The target is an NADH-quinone oxidoreductase from a Dehalococcoidia bacterium, or possibly one domain of it. The site combines two helical stretches with neighbouring loops, and mixes charged side chains with aromatic rings and a proline.

Target sequence: MTRPLSGKELHDYLVQEFGAYLLDYGEESIFIDPQKIEEVCEYLRNSPELKFSFLNSITSVDYVEYFEVVYHITSFSYNTKAVLKVRVYGREEPALPSVCSVWPGANFQEREIFDLMGLSFKGHPNLKRIMLWEGFPGHPHRRDFEDVVKY

Starting antibody Fv: VH: QVQLQESGPGLVKPSETLSVTCTVSGGSISRILYSWGWIRQPPGKGLEWIGSIDHSEITDYNPSLKSRVTISVDTSKNQFSLKLSSVTAADTAVYYCARQKFTISPRTGIPMLIGFDHWGQGTLVTVSS VL: DIQMTQSPSTLSASVGDSVTITCRASQSISTKLAWYQQKPGKAPKLLIYKASTLYSGVPSRFSGSGSGTEFTLTISSLQPDDFATYYCQQQYDVDSTFGQGTKLEIK

Structure prediction before any mutation:
Amino acid sequence: MTRPLSGKELHDYLVQEFGAYLLDYGEESIFIDPQKIEEVCEYLRNSPELKFSFLNSITSVDYVEYFEVVYHITSFSYNTKAVLKVRVYGREEPALPSVCSVWPGANFQEREIFDLMGLSFKGHPNLKRIMLWEGFPGHPHRRDFEDVVKY
Amino acid sequence: QVQLQESGPGLVKPSETLSVTCTVSGGSISRILYSWGWIRQPPGKGLEWIGSIDHSEITDYNPSLKSRVTISVDTSKNQFSLKLSSVTAADTAVYYCARQKFTISPRTGIPMLIGFDHWGQGTLVTVSS
Amino acid sequence: DIQMTQSPSTLSASVGDSVTITCRASQSISTKLAWYQQKPGKAPKLLIYKASTLYSGVPSRFSGSGSGTEFTLTISSLQPDDFATYYCQQQYDVDSTFGQGTKLEIK
Repeated sequence: MTRPLSGKELHDYLVQEFGAYLLDYGEESIFIDPQKIEEVCEYLRNSPELKFSFLNSITSVDYVEYFEVVYHITSFSYNTKAVLKVRVYGREEPALPSVCSVWPGANFQEREIFDLMGLSFKGHPNLKRIMLWEGFPGHPHRRDFEDVVKY
Repeated sequence: QVQLQESGPGLVKPSETLSVTCTVSGGSISRILYSWGWIRQPPGKGLEWIGSIDHSEITDYNPSLKSRVTISVDTSKNQFSLKLSSVTAADTAVYYCARQKFTISPRTGIPMLIGFDHWGQGTLVTVSS
Repeated sequence: DIQMTQSPSTLSASVGDSVTITCRASQSISTKLAWYQQKPGKAPKLLIYKASTLYSGVPSRFSGSGSGTEFTLTISSLQPDDFATYYCQQQYDVDSTFGQGTKLEIK
């Protein structure tokens, strides 16, 4: 039975290292400043007290004002799971650091988000489209997407 | 009450595989708040952590040794083992097994690392032709 | 890759002295640091974890302090049993790096 860490448990543990970058928390999630998402993830994976060695998923939601990126992670060592959230502002070139250096399994999930949402992941080793062809105009999962292909 | 005992050959030839086994008594190797480590010490020199394994068989290895190291567990015998391949004279050392203890933090509910609280007596492994 | 550097490498002192051993980390490790004592021919013993918390059974003349990158182990009123080699170990990540050791010698 995998125990979800509360947002408060995560906050109270991480605050000594990342204080200013812990922006908020909910009942079962914590909001991280995008500037530090890679470092926080690296800490969560490599801390002998946490050992979040498995990335379940990365998903993204377009709230128009910002994109919210959601990370679900699991520690098999301690039978725990956690939810991290990042808000990325801007519509033109929204970007955040890649976490491929932490979990190689992030590769295709970040590419999927880039392809469909247009979020760029800085430091991603091969960030190109996988769901749509390379020249496809726009990002179909955005709320402001319009089909601009004309003939 | 928990006791750890290293066993293995004291002499290994260059290029062969060094193998040491740690037998744990007085406690189960399968406890969630423990992990099991290998630490070595060349004669007259300092401690070098080799790697660790936990009850879920998640391993962590010293990056400088990672390409040559395998740590495994045999829960039926309450043992964990070290294999180090392609040895040279530089691998001559006393090899220790040790238990790394955690407790639950009352403040955060997250495991809090204590440290290597129980060690075997160590076994000298010499790499020589 | 966290590197731990101890100073001094060797320290001479007399029974009754107070001594301080320093450990420096190549990056911040918060308070995630342990100290061990090792006597010749014996396995190490855990003294301190979380930089300053005494492990069970360790005499109160041992104390630890520090955070970030600089840590100290202090032994007040040295006893004959305290002449040994001391190691710090970072506990910040799973790579469990030890310092190179500080040998505390009599006189």

All structures and outcomes here are computed predictions, and none has been tested in the laboratory. Numbering runs sequentially along each chain. Antibody residues are marked heavy or light, and unmarked residues belong to the target.

In the starting model, CDR-H3 lies across Tyr13, Pro48, Glu49 and Tyr78, CDR-H2 meets Lys51, Phe76 and Ser77, and the light chain reaches Glu17, Tyr43, Asn46 and Glu49. Each candidate is built on and compared with the template, the best design so far.

The first candidate, heavy Met112Ile with light Lys32Tyr, gives a large predicted loss. Light Lys32, in CDR-L1, forms a salt bridge with Glu49 and a hydrogen bond with Tyr13, while heavy Met112 only grazes Glu49. Removing the positive charge is a plausible cause, but the candidate cannot be placed reliably on the target, so its contacts are unknown.

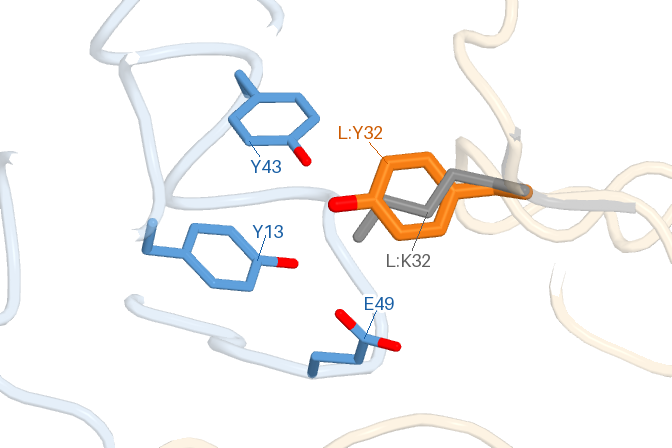
Light Lys32Tyr is overlaid on the template near Tyr13, Tyr43 and Glu49, with the old side chain gray, the new one orange and target residues blue. In every panel, a dashed line is a polar contact in that particular model; a bond that most other predictions lack is treated as absent in the text.

With heavy Ile32Val, Asp54Glu, Ser56Gly and Pro111Leu, predicted binding is much weaker. In the template, heavy Ile32 and Pro111 rest against Tyr78, heavy Asp54 bonds to Lys51 and Ser77, and heavy Ser56 bonds to the Phe76 backbone. No dependable complex emerges to show which disturbance matters.

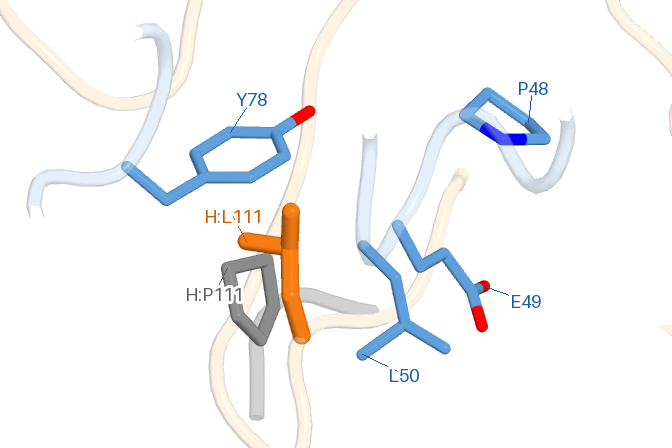
Heavy Pro111Leu is overlaid on the template near Pro48, Glu49, Leu50 and Tyr78.

Heavy Phe102Gly and Thr108Leu, both in CDR-H3, bring a predicted loss. Glycine gives up the ring that covers Pro48 and Glu49, and leucine only skims Asp12, where threonine sat closely. Reduced packing probably contributes, although heavy Asp60 also switches its salt bridge from Lys51 to Arg45.

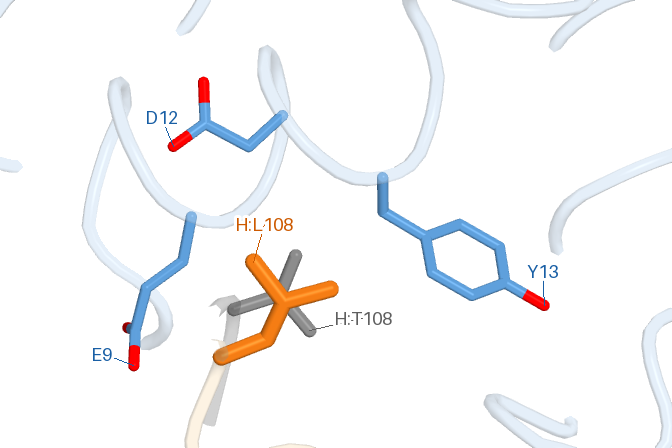
Heavy Thr108Leu is shown with Glu9, Asp12 and Tyr13.

Pairing heavy Leu113His with light Tyr92Phe produces a large predicted loss. Heavy Leu113 in CDR-H3 lies against Pro48 and Glu49, and light Tyr92 in CDR-L3 against Glu17 and Tyr43. Polar histidine may suit the proline surface less well than leucine, but the candidate's placement is too uncertain to tell.

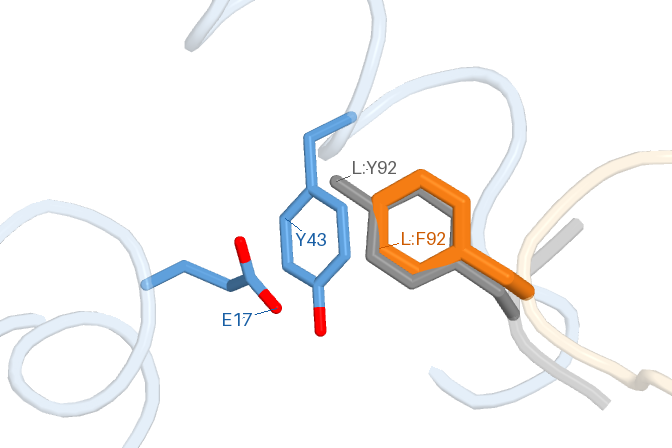
Light Tyr92Phe is overlaid on the template beside Glu17 and Tyr43.

Heavy Ile58Tyr and Ile110Lys make predicted binding far weaker. Heavy Ile110 occupies a hydrophobic patch of Leu5, Tyr13 and Leu50, while heavy Ile58 in CDR-H2 brushes Lys51 and Ser77. Either the new charge or the bulky ring could be responsible, and there is no trustworthy pose to separate them.

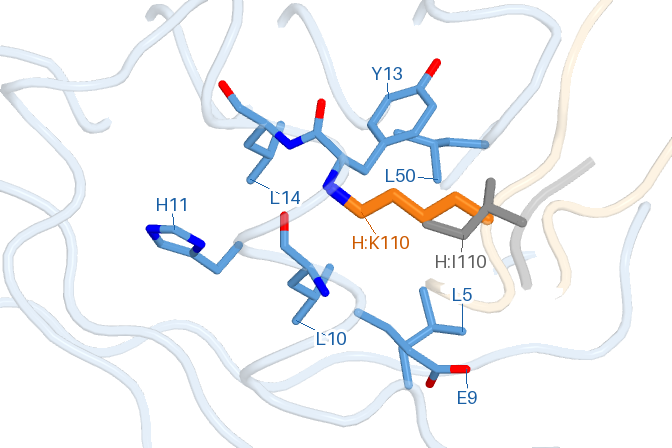
Heavy Ile110Lys is overlaid on the template near Leu5, Glu9, Tyr13 and Leu50.

Heavy His55Gln and Ser56Ala, in CDR-H2, give a predicted gain. Glutamine hydrogen-bonds to the Ser77 backbone where histidine simply rested against that residue, and alanine trades serine's bond to the Phe76 backbone for packing against Phe76. This exchange of polar and nonpolar roles appears to suit the target loop, and the pair enters the template.

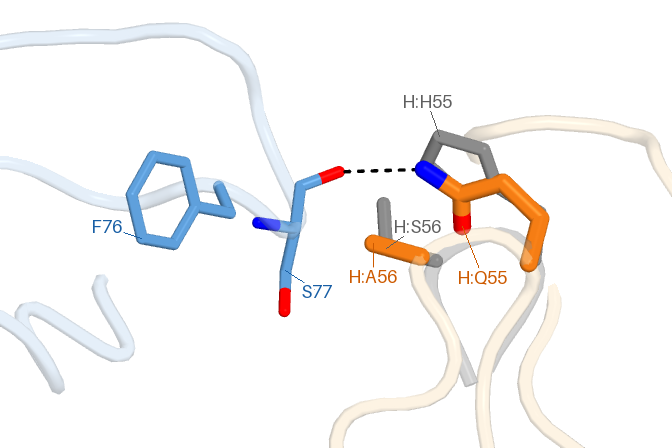
Heavy His55Gln and Ser56Ala are shown with Phe76 and Ser77.

With light Ser30Arg and Asp95Tyr, predicted binding is stronger. In CDR-L1, serine's hydrogen bond to Glu17 becomes a salt bridge, and the longer arginine also lies along Gln16 and bonds to its backbone. The CDR-L3 tyrosine just reaches Asn46, where aspartate had no stable contact. Elsewhere, heavy Asp60 gains a salt bridge with Arg45 and heavy Gly109 loses its backbone bond to Arg3. Arginine seems the likelier contributor, though it is not tested alone, and both substitutions are carried forward.

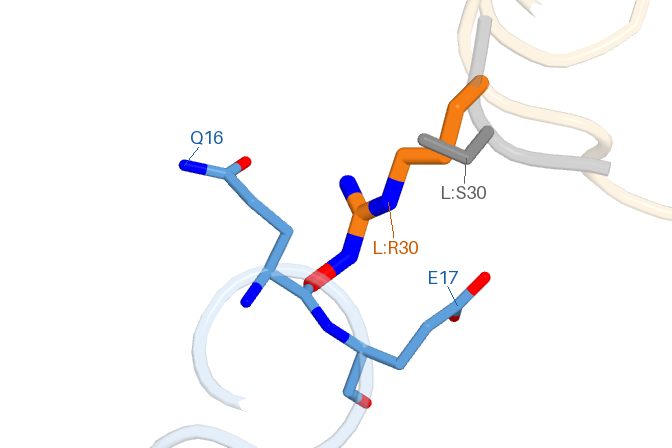
Light Ser30Arg is shown with Gln16 and Glu17.

Heavy Ile32Phe and Leu113Trp lead to a predicted loss. Phenylalanine in CDR-H1 still meets Tyr78. Tryptophan keeps Pro48 and the backbone hydrogen bond to Glu49 but no longer packs against that glutamate, and heavy Ile110 loses Leu50. The extra bulk may be shifting CDR-H3.

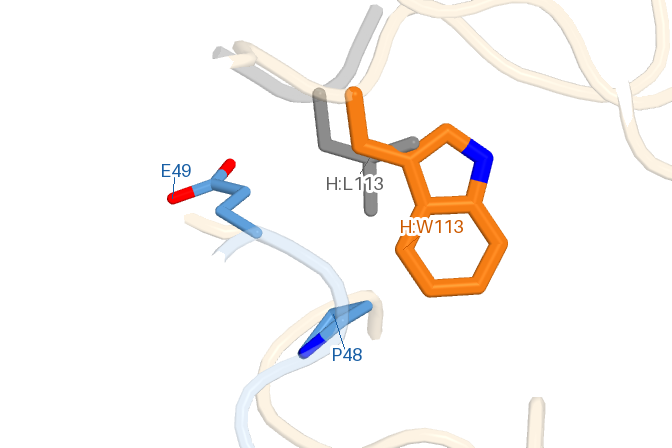
Heavy Leu113Trp is shown with Pro48 and Glu49.

Combining heavy Asp54Ile and Leu113Ala with light Tyr92Gly and Asp93Leu causes a large predicted loss. The substitutions remove an acidic partner of Lys51, shorten the side chain over Pro48 and Glu49, delete the ring beside Glu17 and Tyr43, and alter a marginal contact with Asn46. The damage may be cumulative, but the model settles on no reliable arrangement.

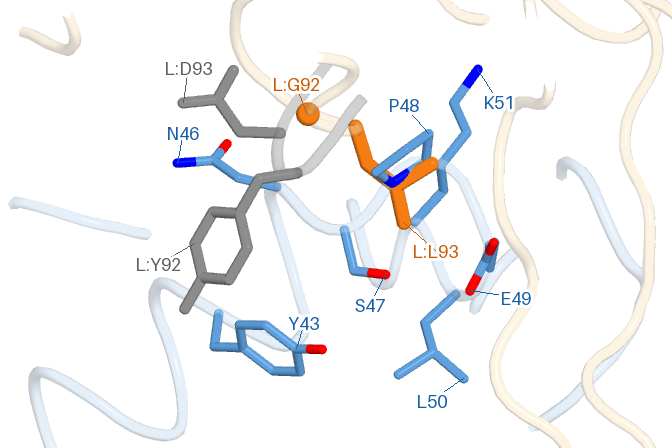
Light Tyr92Gly and Asp93Leu are overlaid on the template near Tyr43, Asn46 and Pro48.

Heavy Ile32Val and Ile110Phe, together with light Gln91Arg and Tyr92Gln, weaken predicted binding. Phenylalanine adds Leu5 and Glu9 to the contacts with Tyr13 and Leu50, and arginine remains at the fringe of Pro48. However, valine loses Tyr78, and the new glutamine keeps the hydrogen bond to Glu17 without tyrosine's packing against Glu17 and Tyr43. These losses may outweigh the added surface.

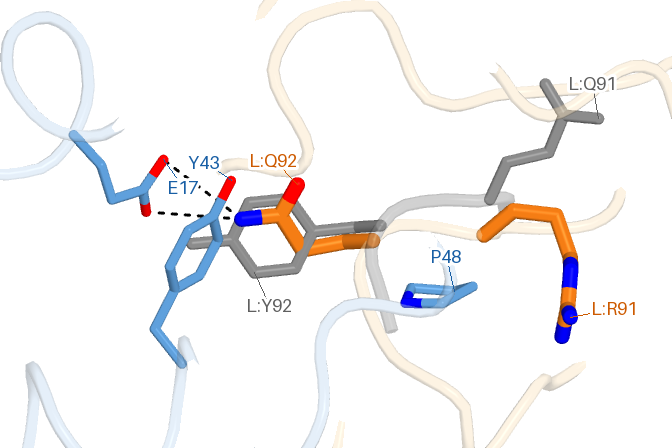
Light Tyr92Gln and Gln91Arg are shown with Glu17, Tyr43 and Pro48.

For heavy Asp54Asn and Thr59Ile, in CDR-H2, the result is a predicted loss. Asparagine retains the hydrogen bond to Ser77 but cannot form the salt bridge with Lys51, which suggests that the charge matters. The comparison is imperfect, since isoleucine gives up a faint contact with Arg45 and heavy Ala56 comes away from Phe76.

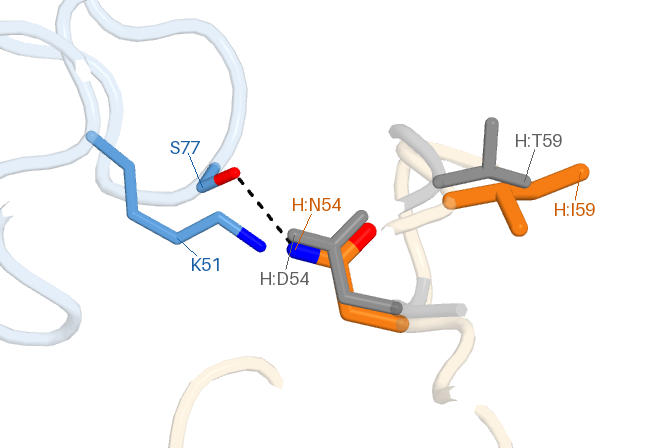
Heavy Asp54Asn and Thr59Ile are shown with Lys51 and Ser77.

Heavy Gly109Ser and Met112Leu leave predicted binding about the same. Serine hydrogen-bonds to Arg3 and Glu9, where glycine only brushed Arg3, and leucine stays as peripheral to Glu49 as methionine. The new bonds may merely replace bonds to water. The template is unchanged.

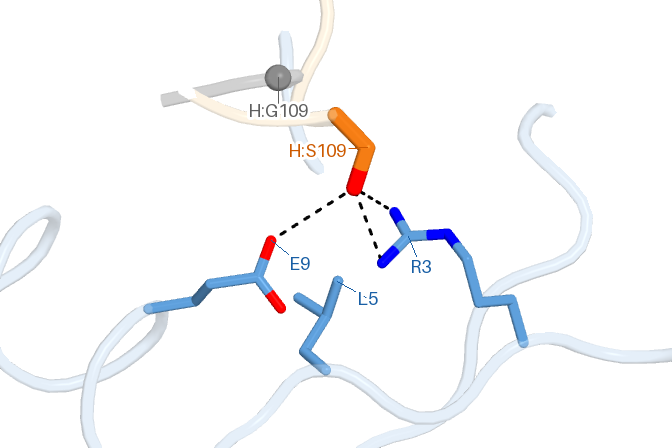
Heavy Gly109Ser is shown with Arg3, Leu5 and Glu9.

Heavy Ile32Leu with light Tyr92Trp makes no clear difference to predicted binding. Tryptophan preserves the packing against Glu17 and Tyr43 without tyrosine's hydrogen bond, and leucine loses Tyr78. Neither lost contact seems essential in this combination, but the substitutions are not adopted.

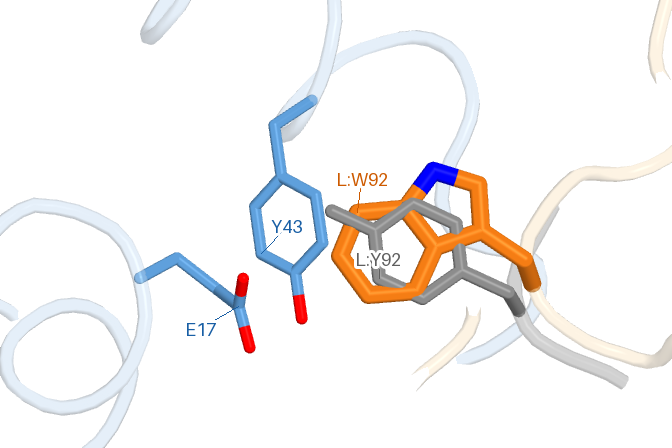
Light Tyr92Trp is shown with Glu17 and Tyr43.

Heavy Ser35Asp, Ile58Val, Ile110Arg and Met112Leu yield a predicted gain. Aspartate in CDR-H1 forms a salt bridge with Lys51 where serine had no lasting contact, and valine settles against Ser53, which isoleucine only grazed. Arginine keeps Tyr13 but loses Leu50, while leucine remains marginal at Glu49. The new charge pair is an attractive explanation, though no candidate isolates it. All four substitutions join the template.

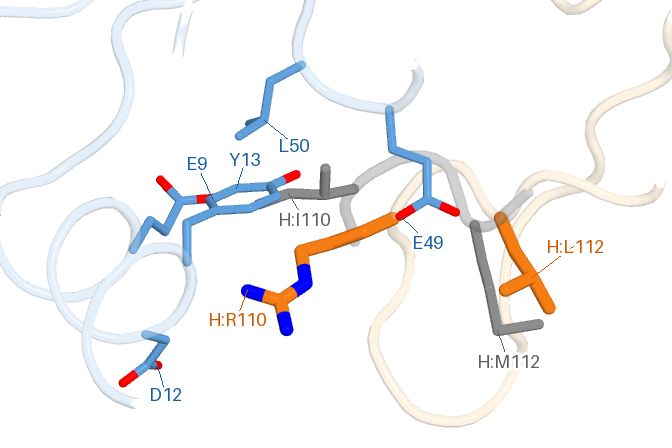
Heavy Ile110Arg and Met112Leu are shown with Glu9, Asp12, Tyr13, Glu49 and Leu50.

With heavy Ile32Arg and Val58Ile plus light Arg30Ser and Asp93Ser, predicted binding is essentially unchanged. Heavy Arg32 leaves Tyr78, and heavy Ile58 meets Phe76 instead of Ser53. The serines give up the bonds to Gln16 and Glu17 and the close contact with Asn46. The contacts do not explain why this costs so little, which cautions against crediting light Arg30 alone for the earlier gain. The template stays as it is.

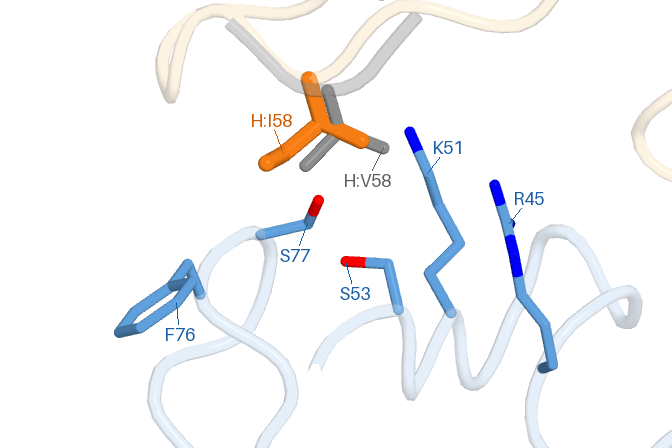
Heavy Val58Ile is shown with Arg45, Lys51, Ser53, Phe76 and Ser77.

Heavy Asp60Glu and light Gln91Pro result in a large predicted loss. Glutamate keeps the Arg45 salt bridge and adds contact with Asn46, while proline, like glutamine, hardly meets Pro48. These local contacts do not account for the drop. Heavy Ile32 loses Tyr78 and light Arg30 loses its bond to Gln16, so the longer acid or the proline's constraint on CDR-L3 may disturb the wider fit.

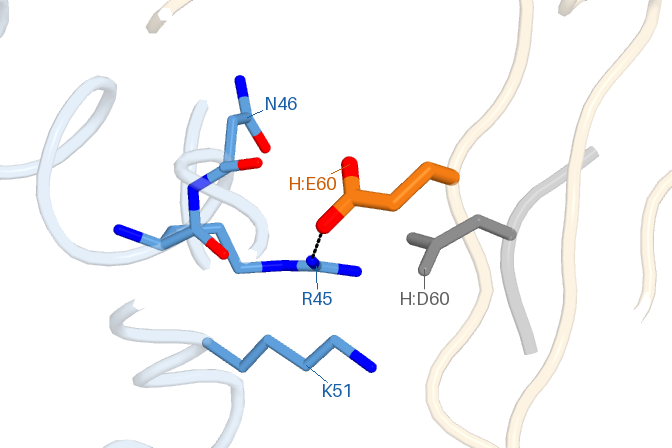
Heavy Asp60Glu is shown with Arg45, Asn46 and Lys51.

Heavy Ala56Gly with light Arg30His, Tyr92Asp and Asp93Asn makes predicted binding much weaker. Glycine loses Phe76, histidine reduces the Glu17 salt bridge to a hydrogen bond, and asparagine maintains contact with Asn46. Light Asp92 abandons Glu17 and Tyr43. Replacing a ring with an acid near Glu17 plausibly adds repulsion to the lost packing.

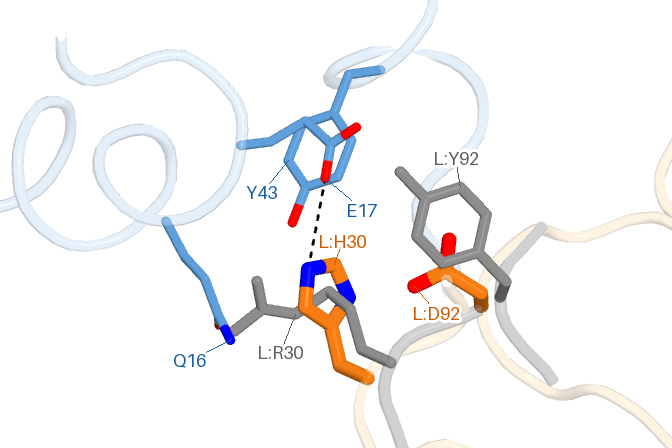
Light Tyr92Asp and Arg30His are shown with Gln16, Glu17 and Tyr43.

The best design carries heavy Ser35Asp, His55Gln, Ser56Ala, Ile58Val, Ile110Arg and Met112Leu, with light Ser30Arg and Asp95Tyr. Its interface is modelled with confidence, and its predicted binding is far stronger than that of the starting antibody.

Final sequence: VH: QVQLQESGPGLVKPSETLSVTCTVSGGSISRILYDWGWIRQPPGKGLEWIGSIDQAEVTDYNPSLKSRVTISVDTSKNQFSLKLSSVTAADTAVYYCARQKFTISPRTGRPLLIGFDHWGQGTLVTVSS VL: DIQMTQSPSTLSASVGDSVTITCRASQSIRTKLAWYQQKPGKAPKLLIYKASTLYSGVPSRFSGSGSGTEFTLTISSLQPDDFATYYCQQQYDVYSTFGQGTKLEIK

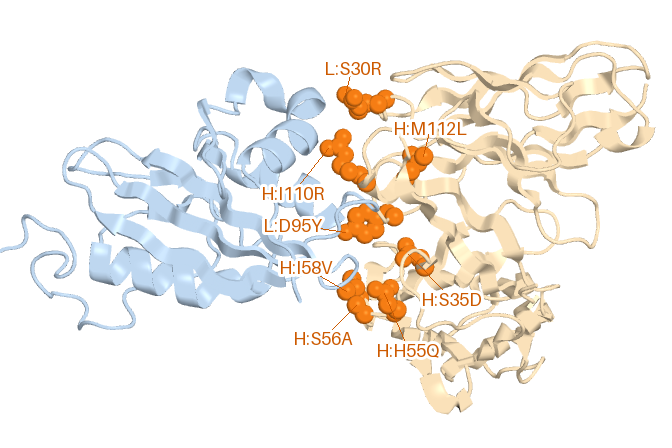
The whole final complex shows the target in pale blue and the antibody in pale orange, with side chains that differ from the start as orange spheres.

The predictions favor a binder that matches the charges around the target's Pro48 loop. Heavy Asp35 and Asp54 pair with Lys51, heavy Asp60 with Arg45, and light Lys32 with Glu49. The loop itself is best covered by hydrophobic side chains, namely heavy Phe102, Pro111 and Leu113 and light Val94. Backbone hydrogen bonds tie heavy Leu113 to Glu49 and light Val94 to Asn46.

On one flank, the models prefer heavy Gln55 bonding to the Ser77 backbone, with small nonpolar residues at heavy 56 and 58 against Phe76 and Ser53. On the other, they prefer a large aromatic side chain at light 92, tyrosine or possibly tryptophan, against Glu17 and Tyr43. Light Arg30 complements Glu17 but appears replaceable, as does heavy Ile32, and heavy 110 can meet Tyr13 with either isoleucine or arginine.

The changes to avoid are neutralizing heavy Asp54 or light Lys32, stripping the ring from heavy 102 or light 92, replacing heavy Leu113, and combining heavy Glu60 with light Pro91. Each accompanies weaker predicted binding, but always in a candidate with more than one substitution, so the blame on any single position remains an inference.